A tryptophan, flanked by a second tryptophan and a stretch of nonpolar helical surface, marked the binding site on the DUF6931 family protein from Microbulbifer epialgicus, shown here as what may be a single domain. The binder was a 64-residue minibinder. All structures and outcomes below were computed by a model, and none was measured in an experiment.

Target: YPDAIKLLAHGLPKREAVWWACLAARDIQSPETDEDNVNALVAAESWAKKPSEETRLTCKTLGDKTKHKTPASWAATAASWCHGSLAAEGEPVVEPPEHLYAHAVAGSVTLAAVLSDPVDPGKRFARYMSQGLDLARGGNGRIED

Starting binder: VPPSDRGLSRRERARRARERAAARLGEQFGPLLDPLEEVLPPDSPDVQAIRRGAEEVIREVLAQ

Co-folded model of the target and the binder:
Amino acid sequence: YPDAIKLLAHGLPKREAVWWACLAARDIQSPETDEDNVNALVAAESWAKKPSEETRLTCKTLGDKTKHKTPASWAATAASWCHGSLAAEGEPVVEPPEHLYAHAVAGSVTLAAVLSDPVDPGKRFARYMSQGLDLARGGNGRIED
Amino acid sequence: VPPSDRGLSRRERARRARERAAARLGEQFGPLLDPLEEVLPPDSPDVQAIRRGAEEVIREVLAQ
């Protein structure tokens, strides 16, 4: 359910929320995935493992480079919105709204489910919800079927 | 400094920065919604939730 995804994305701490988007994005990537989207996901995972301004800015660059069209692009974009400014360099700071990142995470998870199975995305939604709930309970999000 | 901001007060420059950031957010959320709308009905709860969320955060940026 979209309300459940939104609620969970808002309820997870920032690192775990971005990691949740990464799990969903990795579920849809394949050997045919283009290099920019592979790199965007790696960057988002790196930020979630060890947040830093350097990794956040890398995520911003790759989110932009991947044109905000994919789950990986939105996982990277989510990380980029966890700190800093939405404004261009040299402009007055525009703080990201406190939960802006959560909307990107919800977008990434939703996109991953729908693109993986456009006819019947329900199993993918259920899988991603189980991963997110495991993260909320202190797990690593890995769910065995 | 954007040329359009030259001669503006600090308050007005900050307002213009918020307007530009809000516009960029709208542009970023478009590519998220387009693939979903190709596969889902326009009134899908999934599409509407993302659209409403995007509108909400854009308003929050402008209201800073």
């Amino acid at each position: 359910y979209p309300d459940a995804i939104k609620l969970l994305a808002h309820g997870l701490p920032k690192r775990e929320a971005v990691w949740w988007a990464c799990l969903a994005a990795r579920d849809i990537q394949s050997p045919e995935t283009d290099e920019d989207n592979v790199n965007a996901l790696v960057a988002a995972e790196s930020w979630a493992k060890k947040p830093s301004e350097e990794t956040r800015l890398t995520c911003k660059t790759l989110g932009d480079k991947t044109k905000h069209k994919t789950p990986a692009s939105w996982a990277a974009t989510a990380a980029s919105w966890c700190h800093g400014s939405l404004a261009a360099e040299g402009e007055p700071v525009v703080e990201p709204p406190e939960h802006l990142y959560a909307h990107a995470v919800a977008g990434s998870v939703t996109l991953a489910a729908v693109l993986s199975d456009p006819v019947d995305p329900g199993k993918r939604f259920a899988r991603y919800m189980s991963q997110g709930l495991d993260l909320a309970r202190g797990g690593n999000g890995r769910i065995e079927d | 400094v954007p040329p359009s901001d030259r001669g503006l007060s600090r308050r007005e420059r900050a307002r213009r920065a918020r307007e530009r950031a809000a516009a960029r957010l709208g542009e970023q959320f478009g590519p998220l919604l387009d693939p979903l709308e190709e596969v889902l009905p326009p009134d899908s709860p999934d599409v509407q939730a993302i659209r409403r969320g995007a509108e909400e955060v854009i308003r929050e940026v402008l209201a800073q």

The binder's first helix laid L25, F29, L32 and L36 along a target surface that included W74, W81, L100 and L111, while its second helix ran from target P2 to P97. Each variant was compared with the reference, the best design up to that point. Edits always refer to binder residues.

The first variant, Q28->N with E56->D, ranked better than the start and became the reference. In the first helix, Q28 had only rested against target H68, whereas the shorter N28 hydrogen-bonded to it and also touched W74. In the second helix, D56 gave up the salt bridge from E56 to target K6. The new hydrogen bond may have outweighed that loss, although neither edit was tested alone.

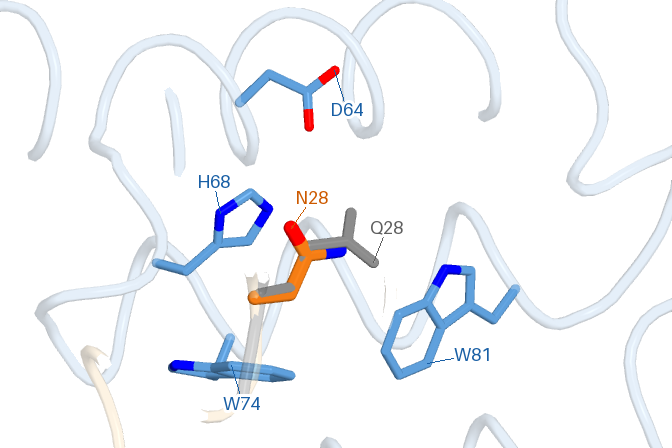
Q28->N near target H68, W74 and W81, with the old side chain in gray, the new one in orange and target residues in blue. Only one of the repeated predictions is pictured each time, with dashes for its possible hydrogen bonds; the text counts only contacts that most of the models share.

R20->M with L25->M ranked far worse, and the binder could no longer be placed reliably. Both sites lay in the first helix, where R20 had formed a salt bridge with target E91 and L25 had packed against W81 and L100. Methionine carries no charge and is more flexible than leucine, so either edit could have been responsible.

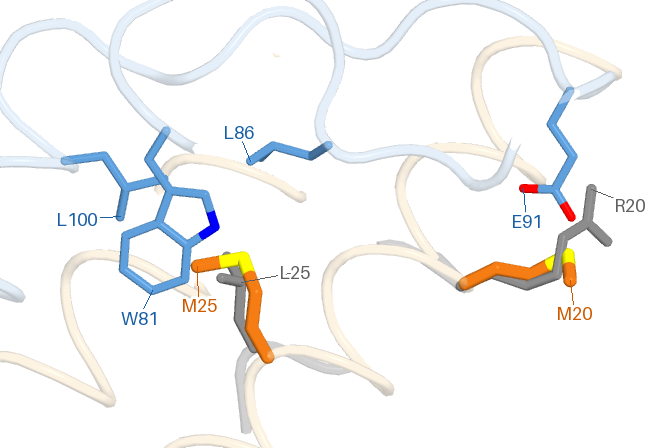
R20->M and L25->M near target W81, E91 and L100.

With N28->P and D46->E, the modelled interface deteriorated sharply. P28 still touched target H68 and W74 but lacked the hydrogen bond, and proline tends to distort a helix. E46, in the second helix, reached beyond target P2 to T110, while binder I50 lost T110 and binder V39 lost target V114.

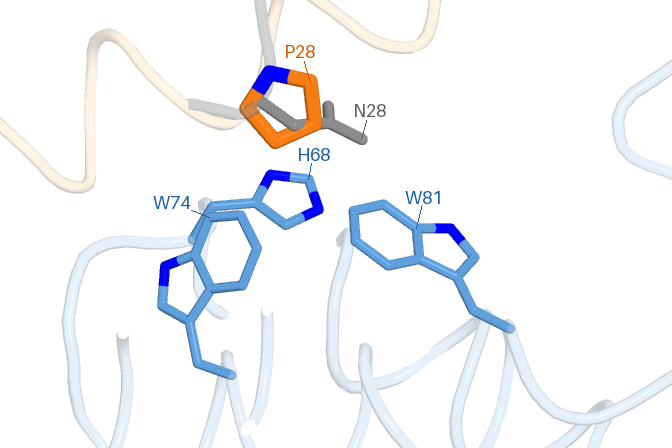
N28->P beside target H68, W74 and W81.

F29->L with E60->L was predicted to impair binding severely and left the binder's position uncertain. F29 had set its ring against target W74 and W81, and E60, late in the second helix, had touched P97. A smaller, nonaromatic leucine plausibly fitted the tryptophans less well, though L60 may have contributed.

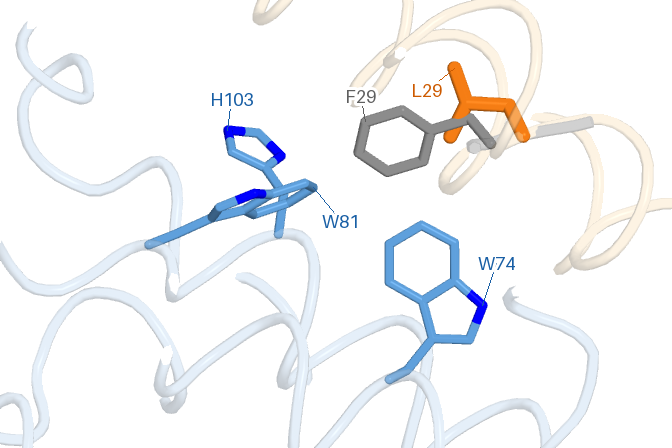
F29->L beside target W74, W81 and H103.

The variant carrying L40->Y and P45->I ranked much worse. In the loop between the helices, Y40 met target P2 instead of V114, and I45, opening the second helix, lost proline's marginal contact with P2. Binder A14 and F29 gained some packing, but I50 left target T110 and binder D46 came close to the like-charged target D3, suggesting an unfavorable shift of the second helix.

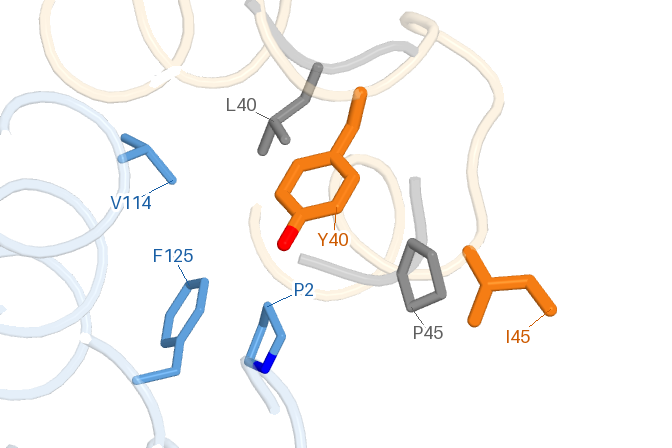
L40->Y and P45->I near target P2, V114 and F125.

D46->F with E60->V ranked worse. D46 had touched only target P2, whereas F46 also reached Y1, T110 and F125, and V60 kept the contact with P97. Binder I50 again lost target T110, so the larger side chain at 46 may have added packing at its neighbor's expense.

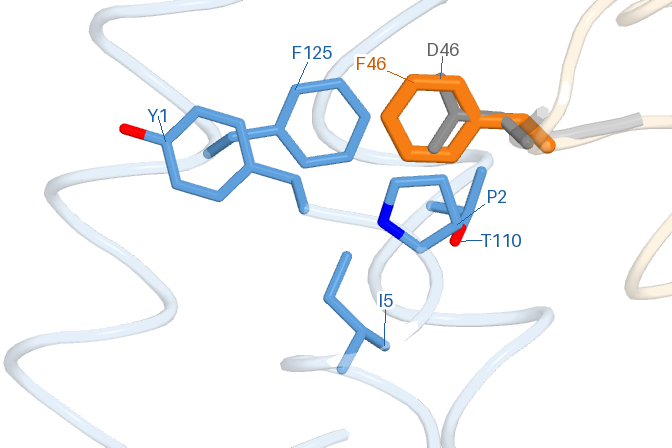
D46->F among target Y1, P2, T110 and F125.

The modelled interface deteriorated greatly with R20->Q and L25->D, and no dependable arrangement of the complex emerged. Neutral glutamine could not reproduce the salt bridge to target E91. Aspartate put a charge where leucine had lain against W81 and L100, a nonpolar setting likely to disfavor it.

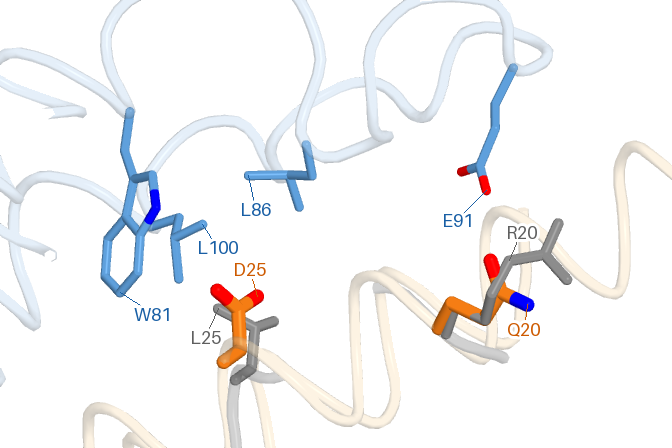
L25->D and R20->Q laid onto the reference pose, near target W81, E91 and L100.

V1->S with A49->L was predicted to improve binding, and this variant became the reference, retaining N28 and D56. At the binder's N-terminus, V1 had made no stable contact, whereas S1 hydrogen-bonded to the backbone of target G90. In the second helix, A49 had only grazed target P2, while L49 packed against P2, D3 and K6. Leucine probably filled space that alanine left open, but the two contributions were not separated.

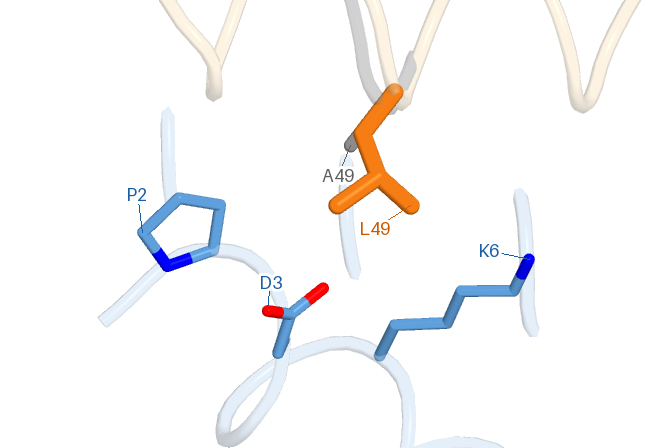
A49->L beside target P2, D3 and K6.

S1->V with A17->Y ranked far worse, with no reliable placement of the binder. Valine removed the hydroxyl that could bond to target G90, but earlier references had tolerated V1. That pointed to Y17, whose ring may have been too large for the spot where the first helix had held alanine against target P92.

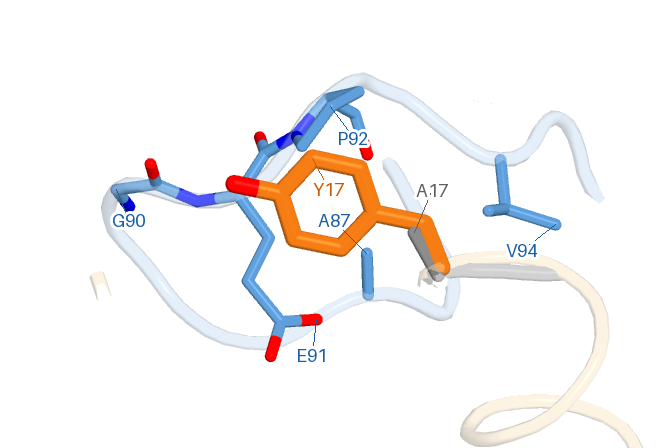
A17->Y laid onto the reference pose, near target G90, E91, P92 and V94.

R13->L and L32->F, both in the first helix, together caused a large predicted impairment of binding. L13 touched target P92 more fully than arginine had. F32 kept the contacts with target W74, G107 and L111 and added a backbone hydrogen bond to H68. Binder A17 gained target E91, but binder S1, P2 and N28 lost their contacts with G90, E91 and W74, respectively. Crowding by the ring against the helix at G107 was one possible cause.

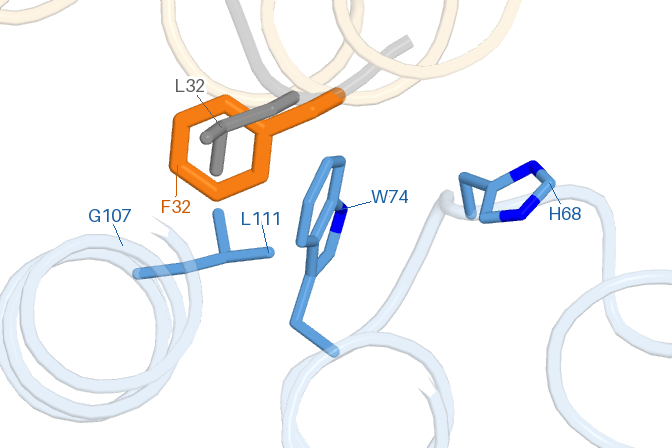
L32->F among target H68, W74, G107 and L111.

For R20->K with L25->Y, the ranking was far worse and the binding mode unresolved. Lysine preserved the positive charge facing target E91, though with less reach, while tyrosine brought bulk and a hydroxyl to W81 and L100. Positions 20 and 25 had always been changed together, so their effects could not be distinguished.

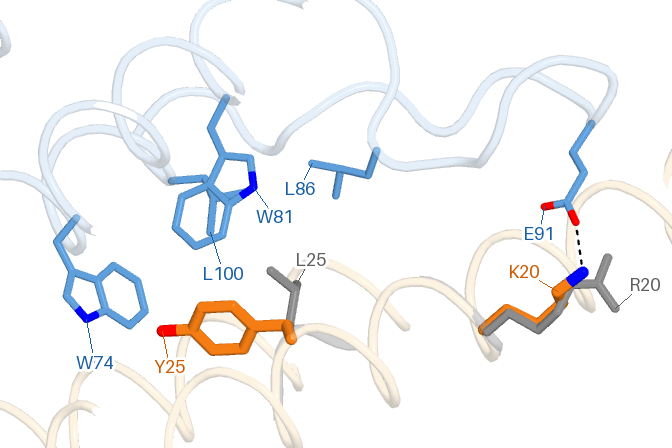
L25->Y and R20->K near target W81, L86, E91 and L100.

S1->H with V61->S also ranked much worse and gave no trustworthy model of the complex. Histidine replaced the serine bonded to target G90. Near the end of the second helix, a small polar serine replaced the valine lying against target P97, which may have weakened a nonpolar anchor.

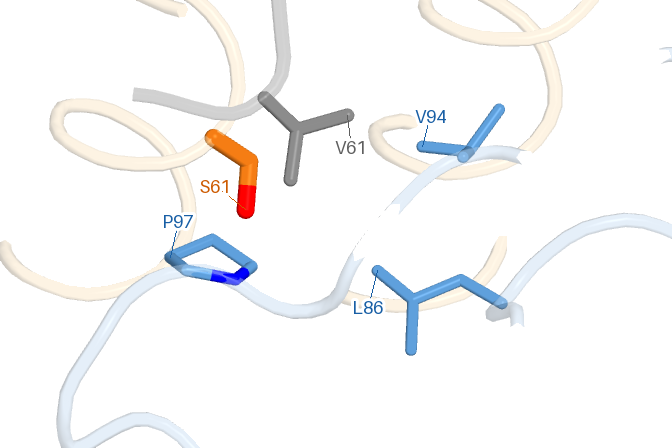
V61->S near target L86, V94 and P97.

The edits P2->S and R24->I made the modelled interface deteriorate markedly. Binder P2 had rested on target E91, and R24, in the first helix, had hydrogen-bonded to the backbone of L86. Neither replacement held a lasting contact, and binder S1 lost its bond to target G90 as well.

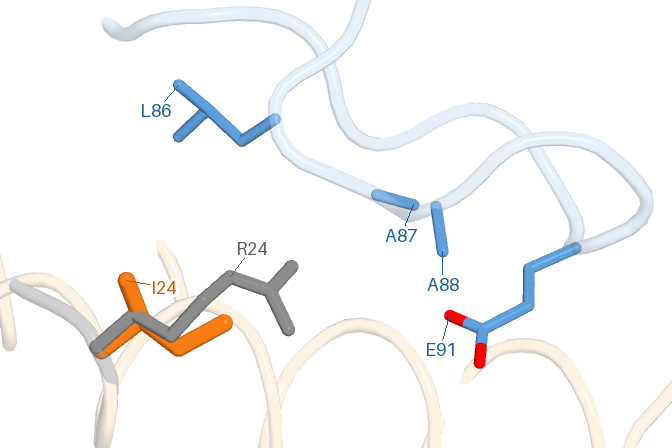
R24->I near target L86, A87, A88 and E91.

R24->I, this time with D46->E, ranked far worse. I24 again made no stable contact, having no side-chain donor for the backbone of target L86. E46 again extended to target T110 as binder V39 lost target V114. Each edit had now appeared in two poorly ranked variants, which cast doubt on both without isolating either.

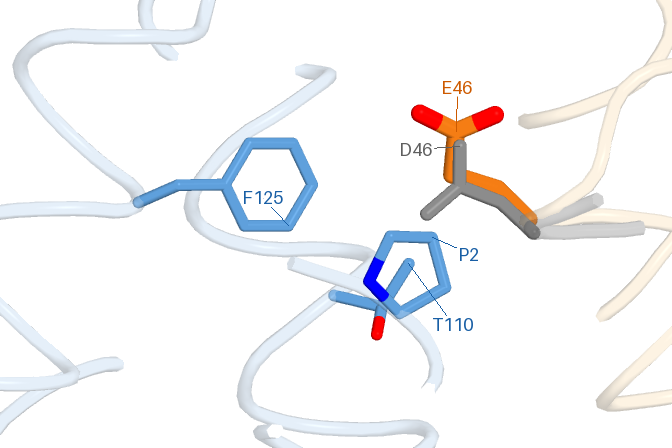
D46->E beside target P2, T110 and F125.

P2->K with I50->L ranked about level with the reference, which was kept. Binder K2 only brushed target E91, while L50 retained target T110 and added A106 and G107. Binder S1 lost its hydrogen bond, N28 lost target W74 and P35 lost target L111. The broader packing of L50 may have offset these losses, or they may have mattered little.

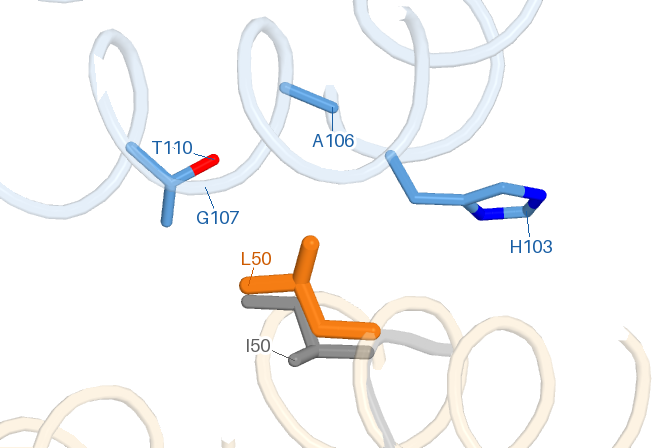
I50->L beside target H103, A106, G107 and T110.

R13->L with V39->I left predicted binding essentially unchanged and was not carried forward. L13 only skimmed target P92, and I39, at the end of the first helix, preserved valine's contacts with V114 and P118. Binder A17 gained target E91, and binder D5 approached its like charge. Binder S1, P2 and N28 lost the same contacts as in the variant pairing L13 with F32. Those losses therefore did not explain that variant's decline, and F32 was the likelier cause.

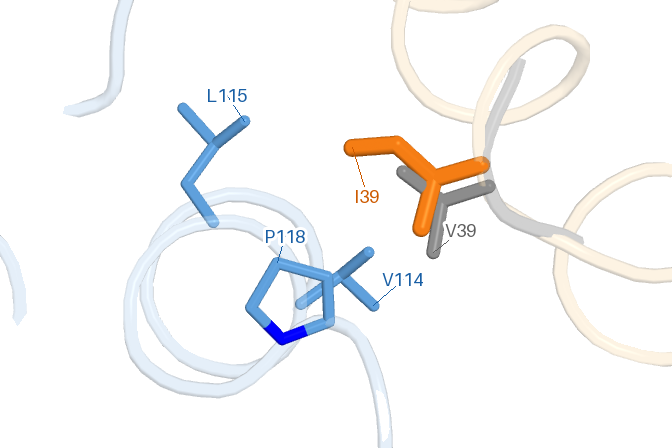
V39->I beside target V114, L115 and P118.

The best design overall carried V1->S, Q28->N, A49->L and E56->D. It ranked better than the start, and its interface was predicted with confidence.

Final binder: SPPSDRGLSRRERARRARERAAARLGENFGPLLDPLEEVLPPDSPDVQLIRRGAEDVIREVLAQ

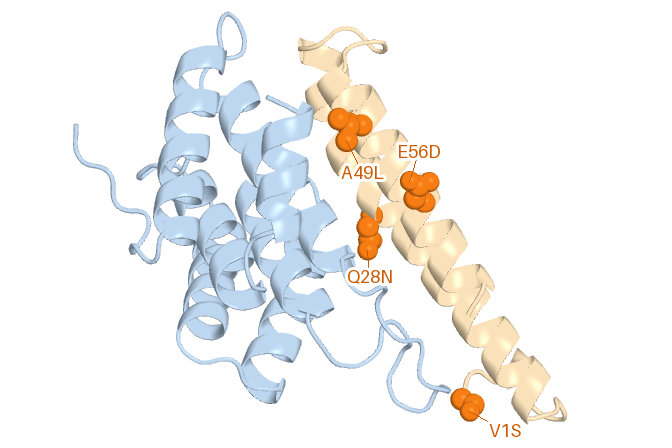
The final complex, with the target in pale blue, the binder in pale orange and the side chains that differ from the start as orange spheres.

Within the limits of paired edits, the predictions favored a closely fitted nonpolar core: binder L25 against target W81 and L100, aromatic F29 against W74 and W81, and L32 against W74, G107 and L111. Binder L36, L40 and a valine or isoleucine at 39 extended this surface to target V114. On the second helix, they favored leucine at 49 against target P2, D3 and K6, isoleucine or leucine at 50 against T110, and valine at 61 against P97. Around the core, the preferred polar contacts joined binder R20 to target E91, R24 to the backbone of L86, and N28 to H68. The bond from binder S1 to target G90 and the salt bridge to target K6 appeared dispensable. The changes to avoid, on these predictions, were aromatic rings at binder positions 17, 25, 32 and 40, a charge at 25, proline at 28, side chains larger than aspartate at 46, and loss of either arginine at 20 or 24.